Biochemist: A tryptophan sits in a helical stretch of our target, shikimate kinase from Leptospirillum, facing a 68-residue minibinder.

The target sequence is MTDSGDPSPSSSILLVGSRGAGKTTIGHALARTLDLPFYDTDRLVEERLGESIPTFWAREGEEAFRQIEGLVVESLPGLPRAVIATGGGIVLRPENRKNLQSVGRVFYIRLRPETLIPRLQNSWGSRPRLMQEVPLEEEVRQVMLIREPLYLEAAHHVIDADGFGIFQVVQVIQKYLEEKCDG

The starting binder is QEENEEELSEEELREVEELVELMRRRFEREGVSPEELRRKLARFYFYLYEKGYISEPVFRELMRRLSQ

Co-folded model of the target and the binder:
Amino acid sequence: MTDSGDPSPSSSILLVGSRGAGKTTIGHALARTLDLPFYDTDRLVEERLGESIPTFWAREGEEAFRQIEGLVVESLPGLPRAVIATGGGIVLRPENRKNLQSVGRVFYIRLRPETLIPRLQNSWGSRPRLMQEVPLEEEVRQVMLIREPLYLEAAHHVIDADGFGIFQVVQVIQKYLEEKCDG
Amino acid sequence: QEENEEELSEEELREVEELVELMRRRFEREGVSPEELRRKLARFYFYLYEKGYISEPVFRELMRRLSQ
Repeated sequence: MTDSGDPSPSSSILLVGSRGAGKTTIGHALARTLDLPFYDTDRLVEERLGESIPTFWAREGEEAFRQIEGLVVESLPGLPRAVIATGGGIVLRPENRKNLQSVGRVFYIRLRPETLIPRLQNSWGSRPRLMQEVPLEEEVRQVMLIREPLYLEAAHHVIDADGFGIFQVVQVIQKYLEEKCDG
Repeated sequence: QEENEEELSEEELREVEELVELMRRRFEREGVSPEELRRKLARFYFYLYEKGYISEPVFRELMRRLSQ
């Protein structure tokens, strides 16, 4: 007896979003709830490289890292159904945006700048300073301006997570999965 | 706001100096413009910070030096 063998559009669950959005923590919790394996594309890149991304990037540069990242994205259909957290910059390549959607359902975990910037500063109590001459705030602002449209393009669903705990985000994702399972 | 940069430990200062020197040598050999160098370094340091490879005090000092 042969099942179709093709994974449904909701076979895997992919999480995209800015750095600090909690994709790994949410992804682990979601995978446990659904009894699925968990993968992180940065870890898959490191496994392919045989070394850490910082070591590779320092030696070969960002463009080389993004090429390997693209190869990892291309390999995702070969994995069993899973929850997959993705690197924050994975959406920068157009091919990745298209390929992620073919692997499964893509959820953009979105935080407003006022929530995200303090998390990236590794201090929840600090208010971000949004002045162009402050390198941290400027880098965060540039990343958000460039990537937000790309996350929106890559995602089937947007989860506005400001003020939500991990469990609440997982519940919202589960609700989407239940509503979309018949399609 | 600048209080965090003044509290780097000796180990953190060493990390900063090592990263600055490593990346300086890399990009000087590539001949990139100063503007492009700043952008490339900022993206790398931000990746390191976001992934937890460097602390916030180290990241802030690296970014401060880029603005000089």

How do they meet?

Structural biologist: All structures and outcomes here are computed, not measured. The binder's second helix lays Phe44 and Tyr47 against that tryptophan, target Trp57, and nearby Pro54. Binder Arg43 and Lys51 form salt bridges with target Glu62 and Asp42. Each trial alters the baseline, the best binder so far.

Biochemist: The first trial makes Glu56Ala and Arg60Gln in the third helix. Does predicted binding go down?

Structural biologist: No, it goes up, and both replacements are kept. Position 56 trades packing on target Asn122 for a light touch on Leu120, while position 60 grazes Met131 instead of Leu136. Binder Tyr47 gains target Phe65. Shedding charges near hydrophobic residues may help, but neither replacement is tested alone.

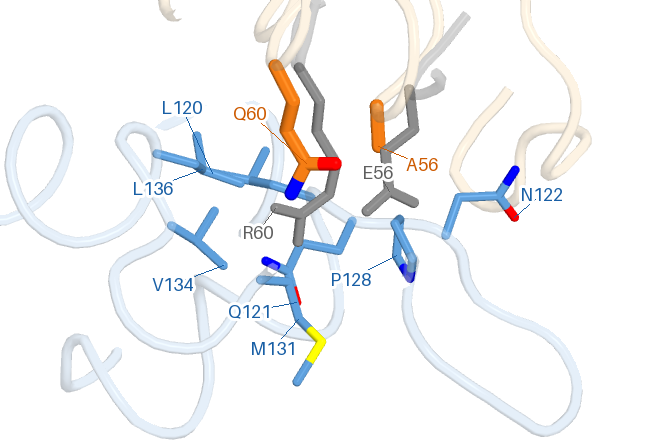
Glu56Ala and Arg60Gln near target Leu120, Asn122, Met131 and Leu136, with old side chains gray, new ones orange and target residues blue. The close-ups each come from a single predicted structure, whose polar contacts are dashed; the text goes by what most predictions agree on, which may be fewer bonds.

Biochemist: Is predicted binding lower or higher after Gln1Asn and Phe59Glu?

Structural biologist: Much lower, so the baseline stands. The variant cannot be placed reliably. Binder Gln1 has no lasting contact, whereas Phe59, in the third helix, rests on target Leu136. I suspect the charge against that leucine.

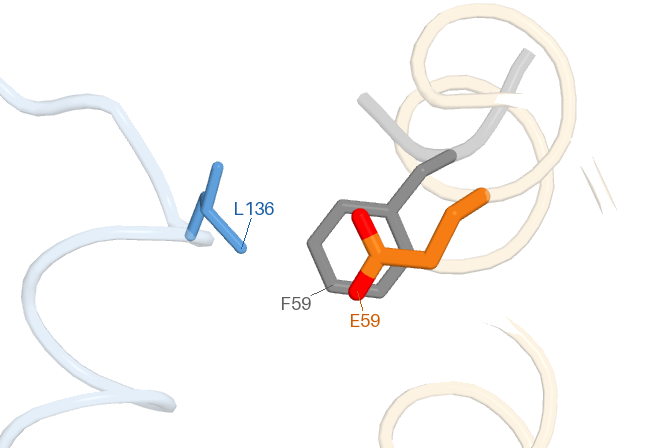
Phe59Glu beside target Leu136, with the variant laid onto the earlier pose.

Biochemist: Is modelled binding diminished with Arg26Met and Lys51Arg?

Structural biologist: Yes, and the pose becomes uncertain, so both are dropped. In the baseline, first-helix Arg26 hydrogen-bonds to the backbone of target Arg59, which methionine's side chain cannot do. Second-helix Lys51 pairs with target Asp42, and arginine keeps that charge in a bulkier shape. Either could be responsible.

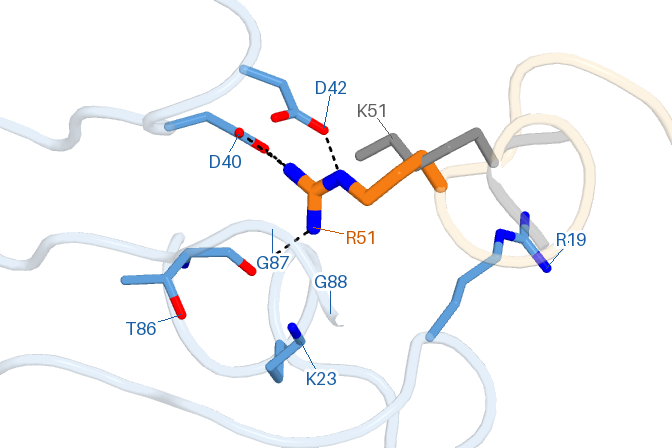
Lys51Arg near target Arg19, Asp40 and Asp42.

Biochemist: Briefly: Glu6Tyr, Leu19Thr, Tyr47Arg and Tyr49Ser, and predicted binding?

Structural biologist: They impair it severely, leaving no dependable pose, and none is kept. Glu6 only skims the target, but Leu19 covers its Pro54 and Ala58, Tyr47 its Ile53, Trp57 and Phe65, and Tyr49 its Leu120 and Leu136. Stripping so much hydrophobic packing at once is a plausible cause.

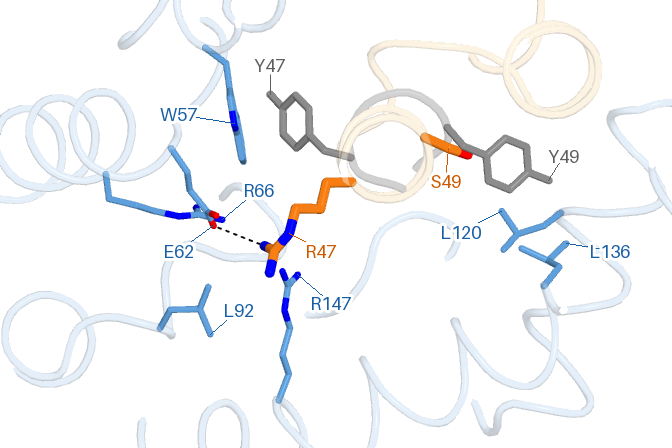
Tyr47Arg and Tyr49Ser amid target Trp57, Glu62, Leu120 and Leu136.

Biochemist: After Ser9Tyr, in the first helix, does computed binding fall?

Structural biologist: No, it rises, and Tyr9 joins the baseline. Neither residue touches the target consistently, so the contacts don't explain the gain.

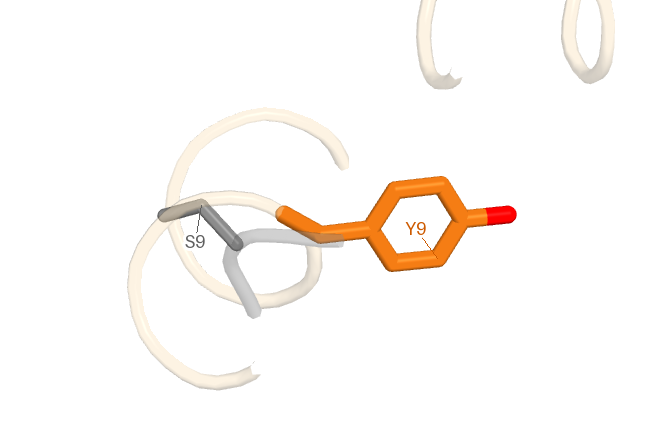
Ser9Tyr, with no target residue close enough to draw.

Biochemist: Is binding expected to be lower or higher with Arg26His?

Structural biologist: Lower, so arginine stays. It hydrogen-bonds to the backbone of target Arg59 and lies against Glu60, while histidine merely brushes Arg59. This trial isolates the position and suggests that arginine's reach, and perhaps its charge, matters.

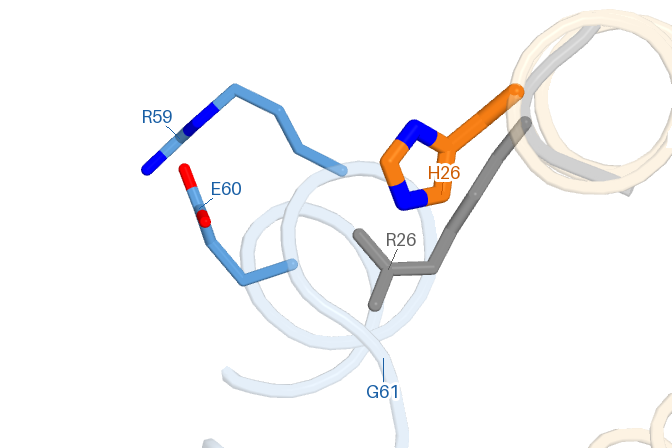
Arg26His beside target Arg59, Glu60 and Gly61.

Biochemist: Do Leu8Arg and Ser55Glu diminish predicted binding?

Structural biologist: No, they enhance it, and both carry forward. In the binder's loop, Glu55 retains serine's packing on target Trp124 and adds a salt bridge to Arg19 and a hydrogen bond to Ser123. First-helix Arg8 just reaches Trp124, where leucine had no stable contact. Binder Tyr9 gains target Leu130, though Tyr47 loses a hydrogen bond to Asp42. The new charge pair is an attractive explanation, but the credit cannot be divided.

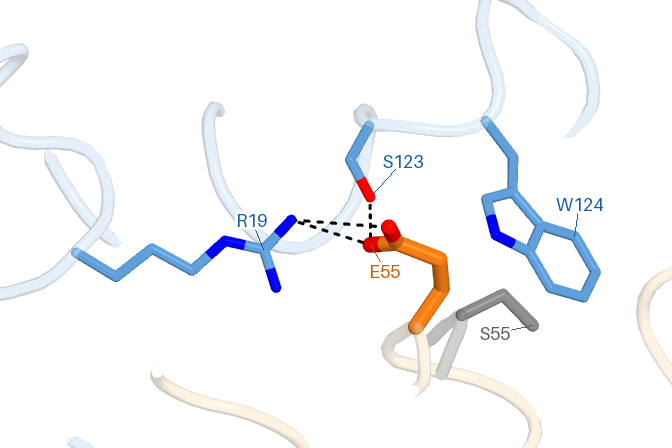
Ser55Glu with target Arg19, Ser123 and Trp124.

Biochemist: Phe46Tyr, in the second helix: what is the predicted effect?

Structural biologist: It impairs binding and is set aside. Both rings pack on target Val143, and binder Tyr9 loses Leu130. The added hydroxyl may be poorly accommodated beside a hydrophobic side chain.

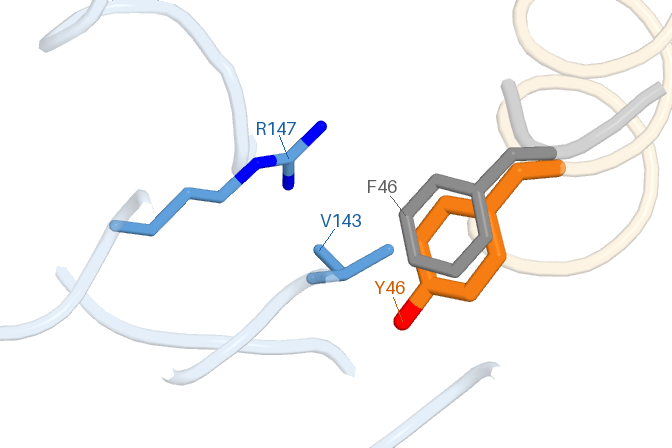
Phe46Tyr near target Val143 and Arg147.

Biochemist: With Glu5Pro and Phe46Tyr together, does modelled binding go down?

Structural biologist: Yes, so the baseline holds. Early in the first helix, Pro5 lies on target Trp124, whereas glutamate lay on Arg127. Tyr46 again meets Val143, and Tyr9 again loses Leu130. Since Phe46Tyr does worse alone, proline need not be at fault.

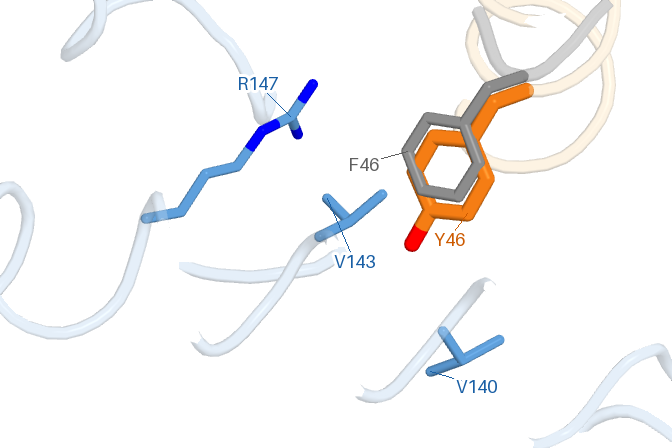
Phe46Tyr among target Val140, Val143 and Arg147.

Biochemist: Is predicted binding lower or higher after Glu5Pro, Leu19His, Leu22Val and Tyr49Phe?

Structural biologist: Higher, and all four enter the baseline. Pro5 leaves target Arg127 and grazes Trp124. Along the first helix, His19 keeps leucine's contacts with target Pro54 and Ala58 and adds Thr55, Val22 stays on Ala58, and Arg26 gains a hydrogen bond to Ala58's backbone. Phe49, like tyrosine, packs on target Leu120 and Leu136 and bonds through its backbone to Arg19, so the hydroxyl looks dispensable. Which replacement helps is unresolved.

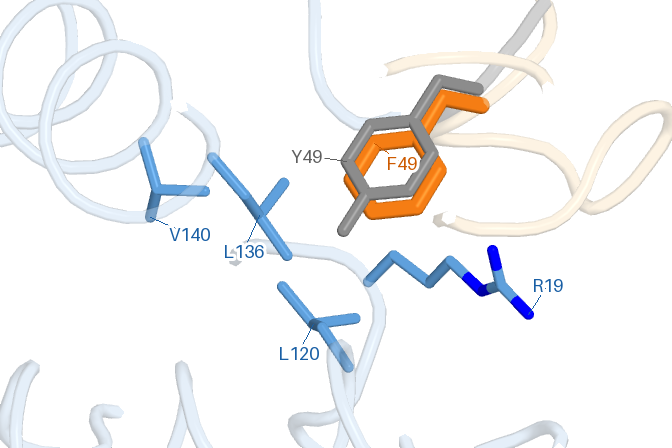
Tyr49Phe with target Arg19, Leu120 and Leu136.

Biochemist: Is computed binding diminished in the Glu12Leu variant?

Structural biologist: Yes, so Glu12 remains. Both first-helix side chains pack on target Trp124, but binder Arg26 loses its bond to Ala58. Perhaps the helix shifts. Greater hydrophobicity beside a tryptophan does not guarantee a gain.

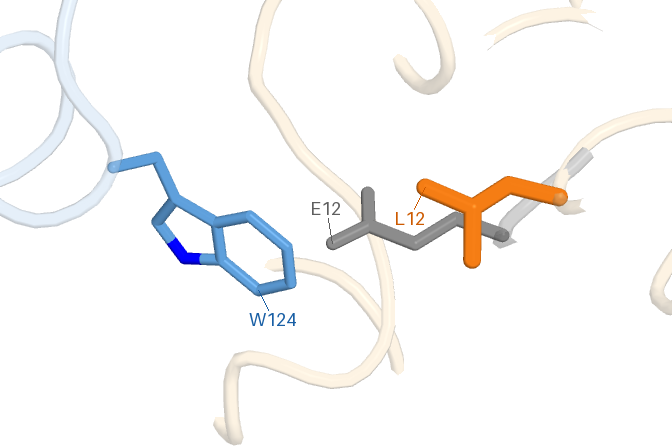
Glu12Leu against target Trp124.

Biochemist: Briefly: Val22Ile, Leu48Tyr, Pro57Leu and Met63Arg, and expected binding?

Structural biologist: They impair it greatly and are discarded. Ile22 adds target Arg59 to Ala58, Tyr48 stays on Pro54, and third-helix Arg63 turns a faint touch on Glu139 into a salt bridge and bonds to Pro135's backbone. But Leu57 keeps only target Met131, where proline also had Trp124. Binder Arg26, Phe49 and Glu50 lose contacts with target Ala58, Arg19 and Gly88, respectively, though Glu50 picks up Arg19. The larger side chains may disturb the fit despite the new bonds.

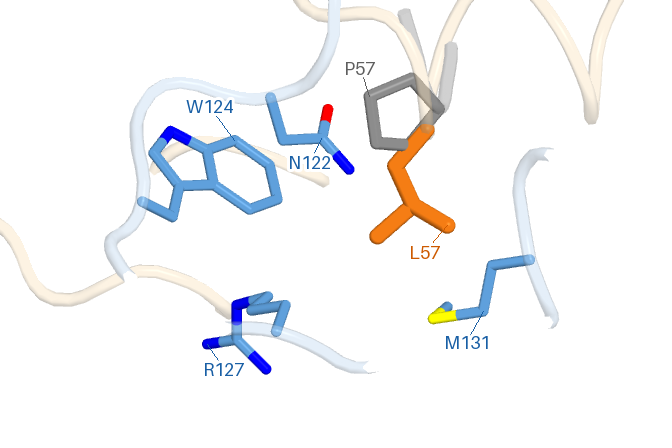
Pro57Leu near target Trp124 and Met131.

Biochemist: After Arg8Met, Arg26Asn, Arg43Tyr and Phe59Met, does predicted binding drop?

Structural biologist: Yes, sharply, and the baseline is unchanged. Second-helix Tyr43 packs on target Trp57 and hydrogen-bonds to Arg66 and Arg147, but forfeits the Glu62 salt bridge. Asn26 holds the backbone of target Arg59 but not Ala58. Met8 gives up target Trp124, as do binder Glu55 and Val58, and Met59 gives up Leu136 and Glu139. These scattered losses probably outweigh the gains.

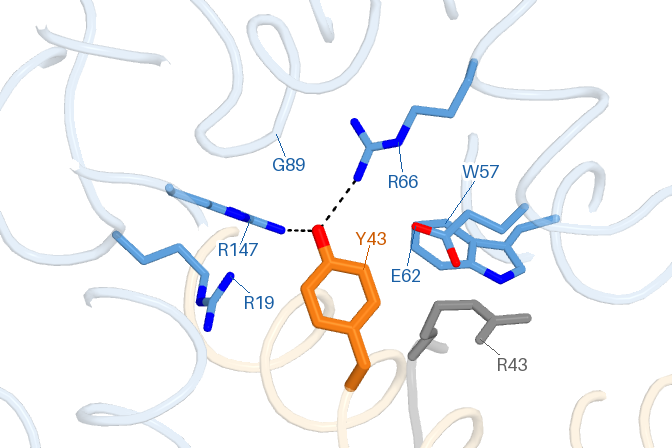
Arg43Tyr among target Trp57, Glu62, Arg66 and Arg147.

Biochemist: Lower or higher modelled binding with Arg26Trp, Phe49Met, Lys51Arg and Phe59Leu?

Structural biologist: Far lower, so none is adopted. Arg51 bridges to target Asp40 as well as Asp42. However, Trp26 loses both backbone bonds, Met49 leaves target Leu120 and Leu136, and Leu59 scarcely reaches Leu136. Binder Glu55 also loses its salt bridge. Hydrophobicity alone seems a poor substitute for those phenylalanine rings, though the replacements are confounded.

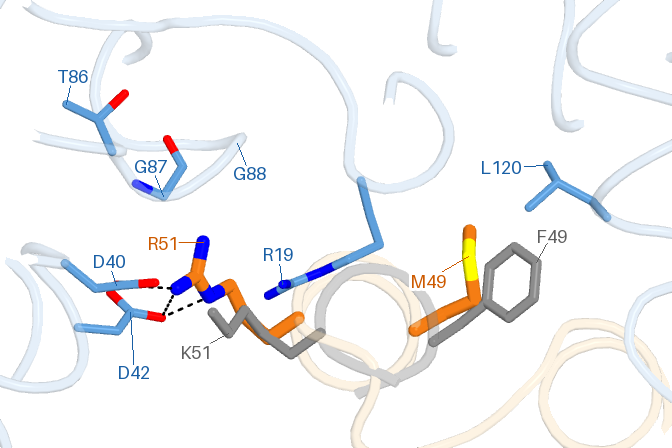
Lys51Arg and Phe49Met near target Arg19, Asp40, Asp42 and Leu120.

Biochemist: Does Glu2Asn diminish predicted binding?

Structural biologist: No, it is essentially unchanged, and the baseline stays. Neither residue at the binder's tip holds the target, and binder Val58 slips off Trp124 without evident cost.

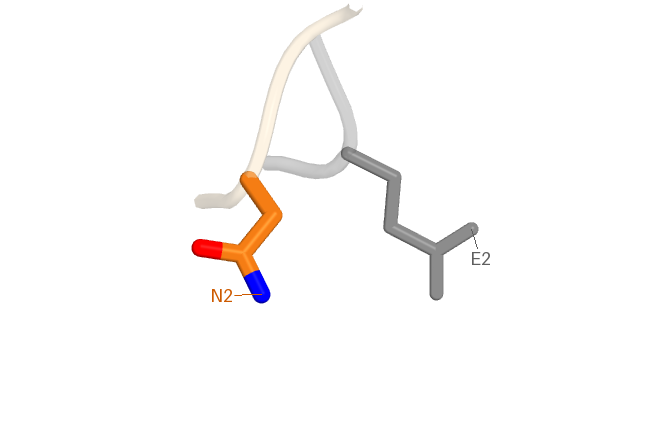
Glu2Asn, with no target residue near enough to show.

Biochemist: Which design comes out best?

Structural biologist: The one carrying Glu5Pro, Leu8Arg, Ser9Tyr, Leu19His, Leu22Val, Tyr49Phe, Ser55Glu, Glu56Ala and Arg60Gln. It is predicted to bind far better than the start, with a confidently modelled interface.

Its sequence is QEENPEERYEEELREVEEHVEVMRRRFEREGVSPEELRRKLARFYFYLFEKGYIEAPVFQELMRRLSQ

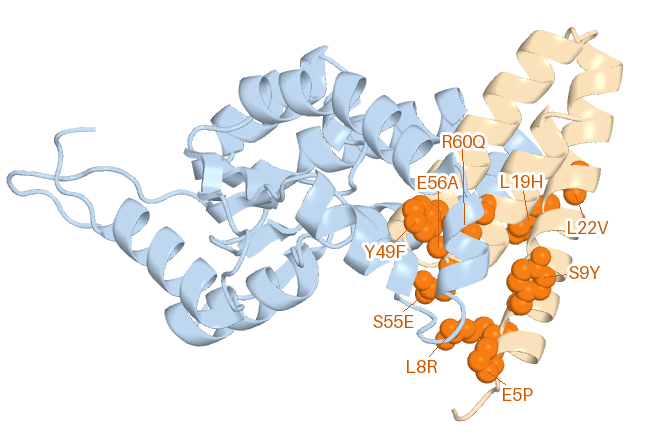
The final complex, target pale blue and binder pale orange, with side chains that differ from the start as orange spheres.

Biochemist: What does this target want from a binder?

Structural biologist: The predictions favor aromatic rings on its hydrophobic patches: binder Phe44 and Tyr47 on target Trp57, Phe46 on Val143, and Phe49 and Phe59 on Leu136. Binder Arg8, Tyr9, Glu12 and Pro57 gather around target Trp124, while His19 and Val22 cover Ala58. They also favor complementary charges, with binder Arg43, Glu50, Lys51 and Glu55 facing target Glu62, Arg147, Asp42 and Arg19, respectively, and Arg26 reaching the target's backbone.

Single replacements argue against histidine at binder position 26, tyrosine at 46 and leucine at 12. Less certainly, the combined trials say to avoid removing the rings at 47, 49 and 59, or buying new polar bonds at the expense of established packing.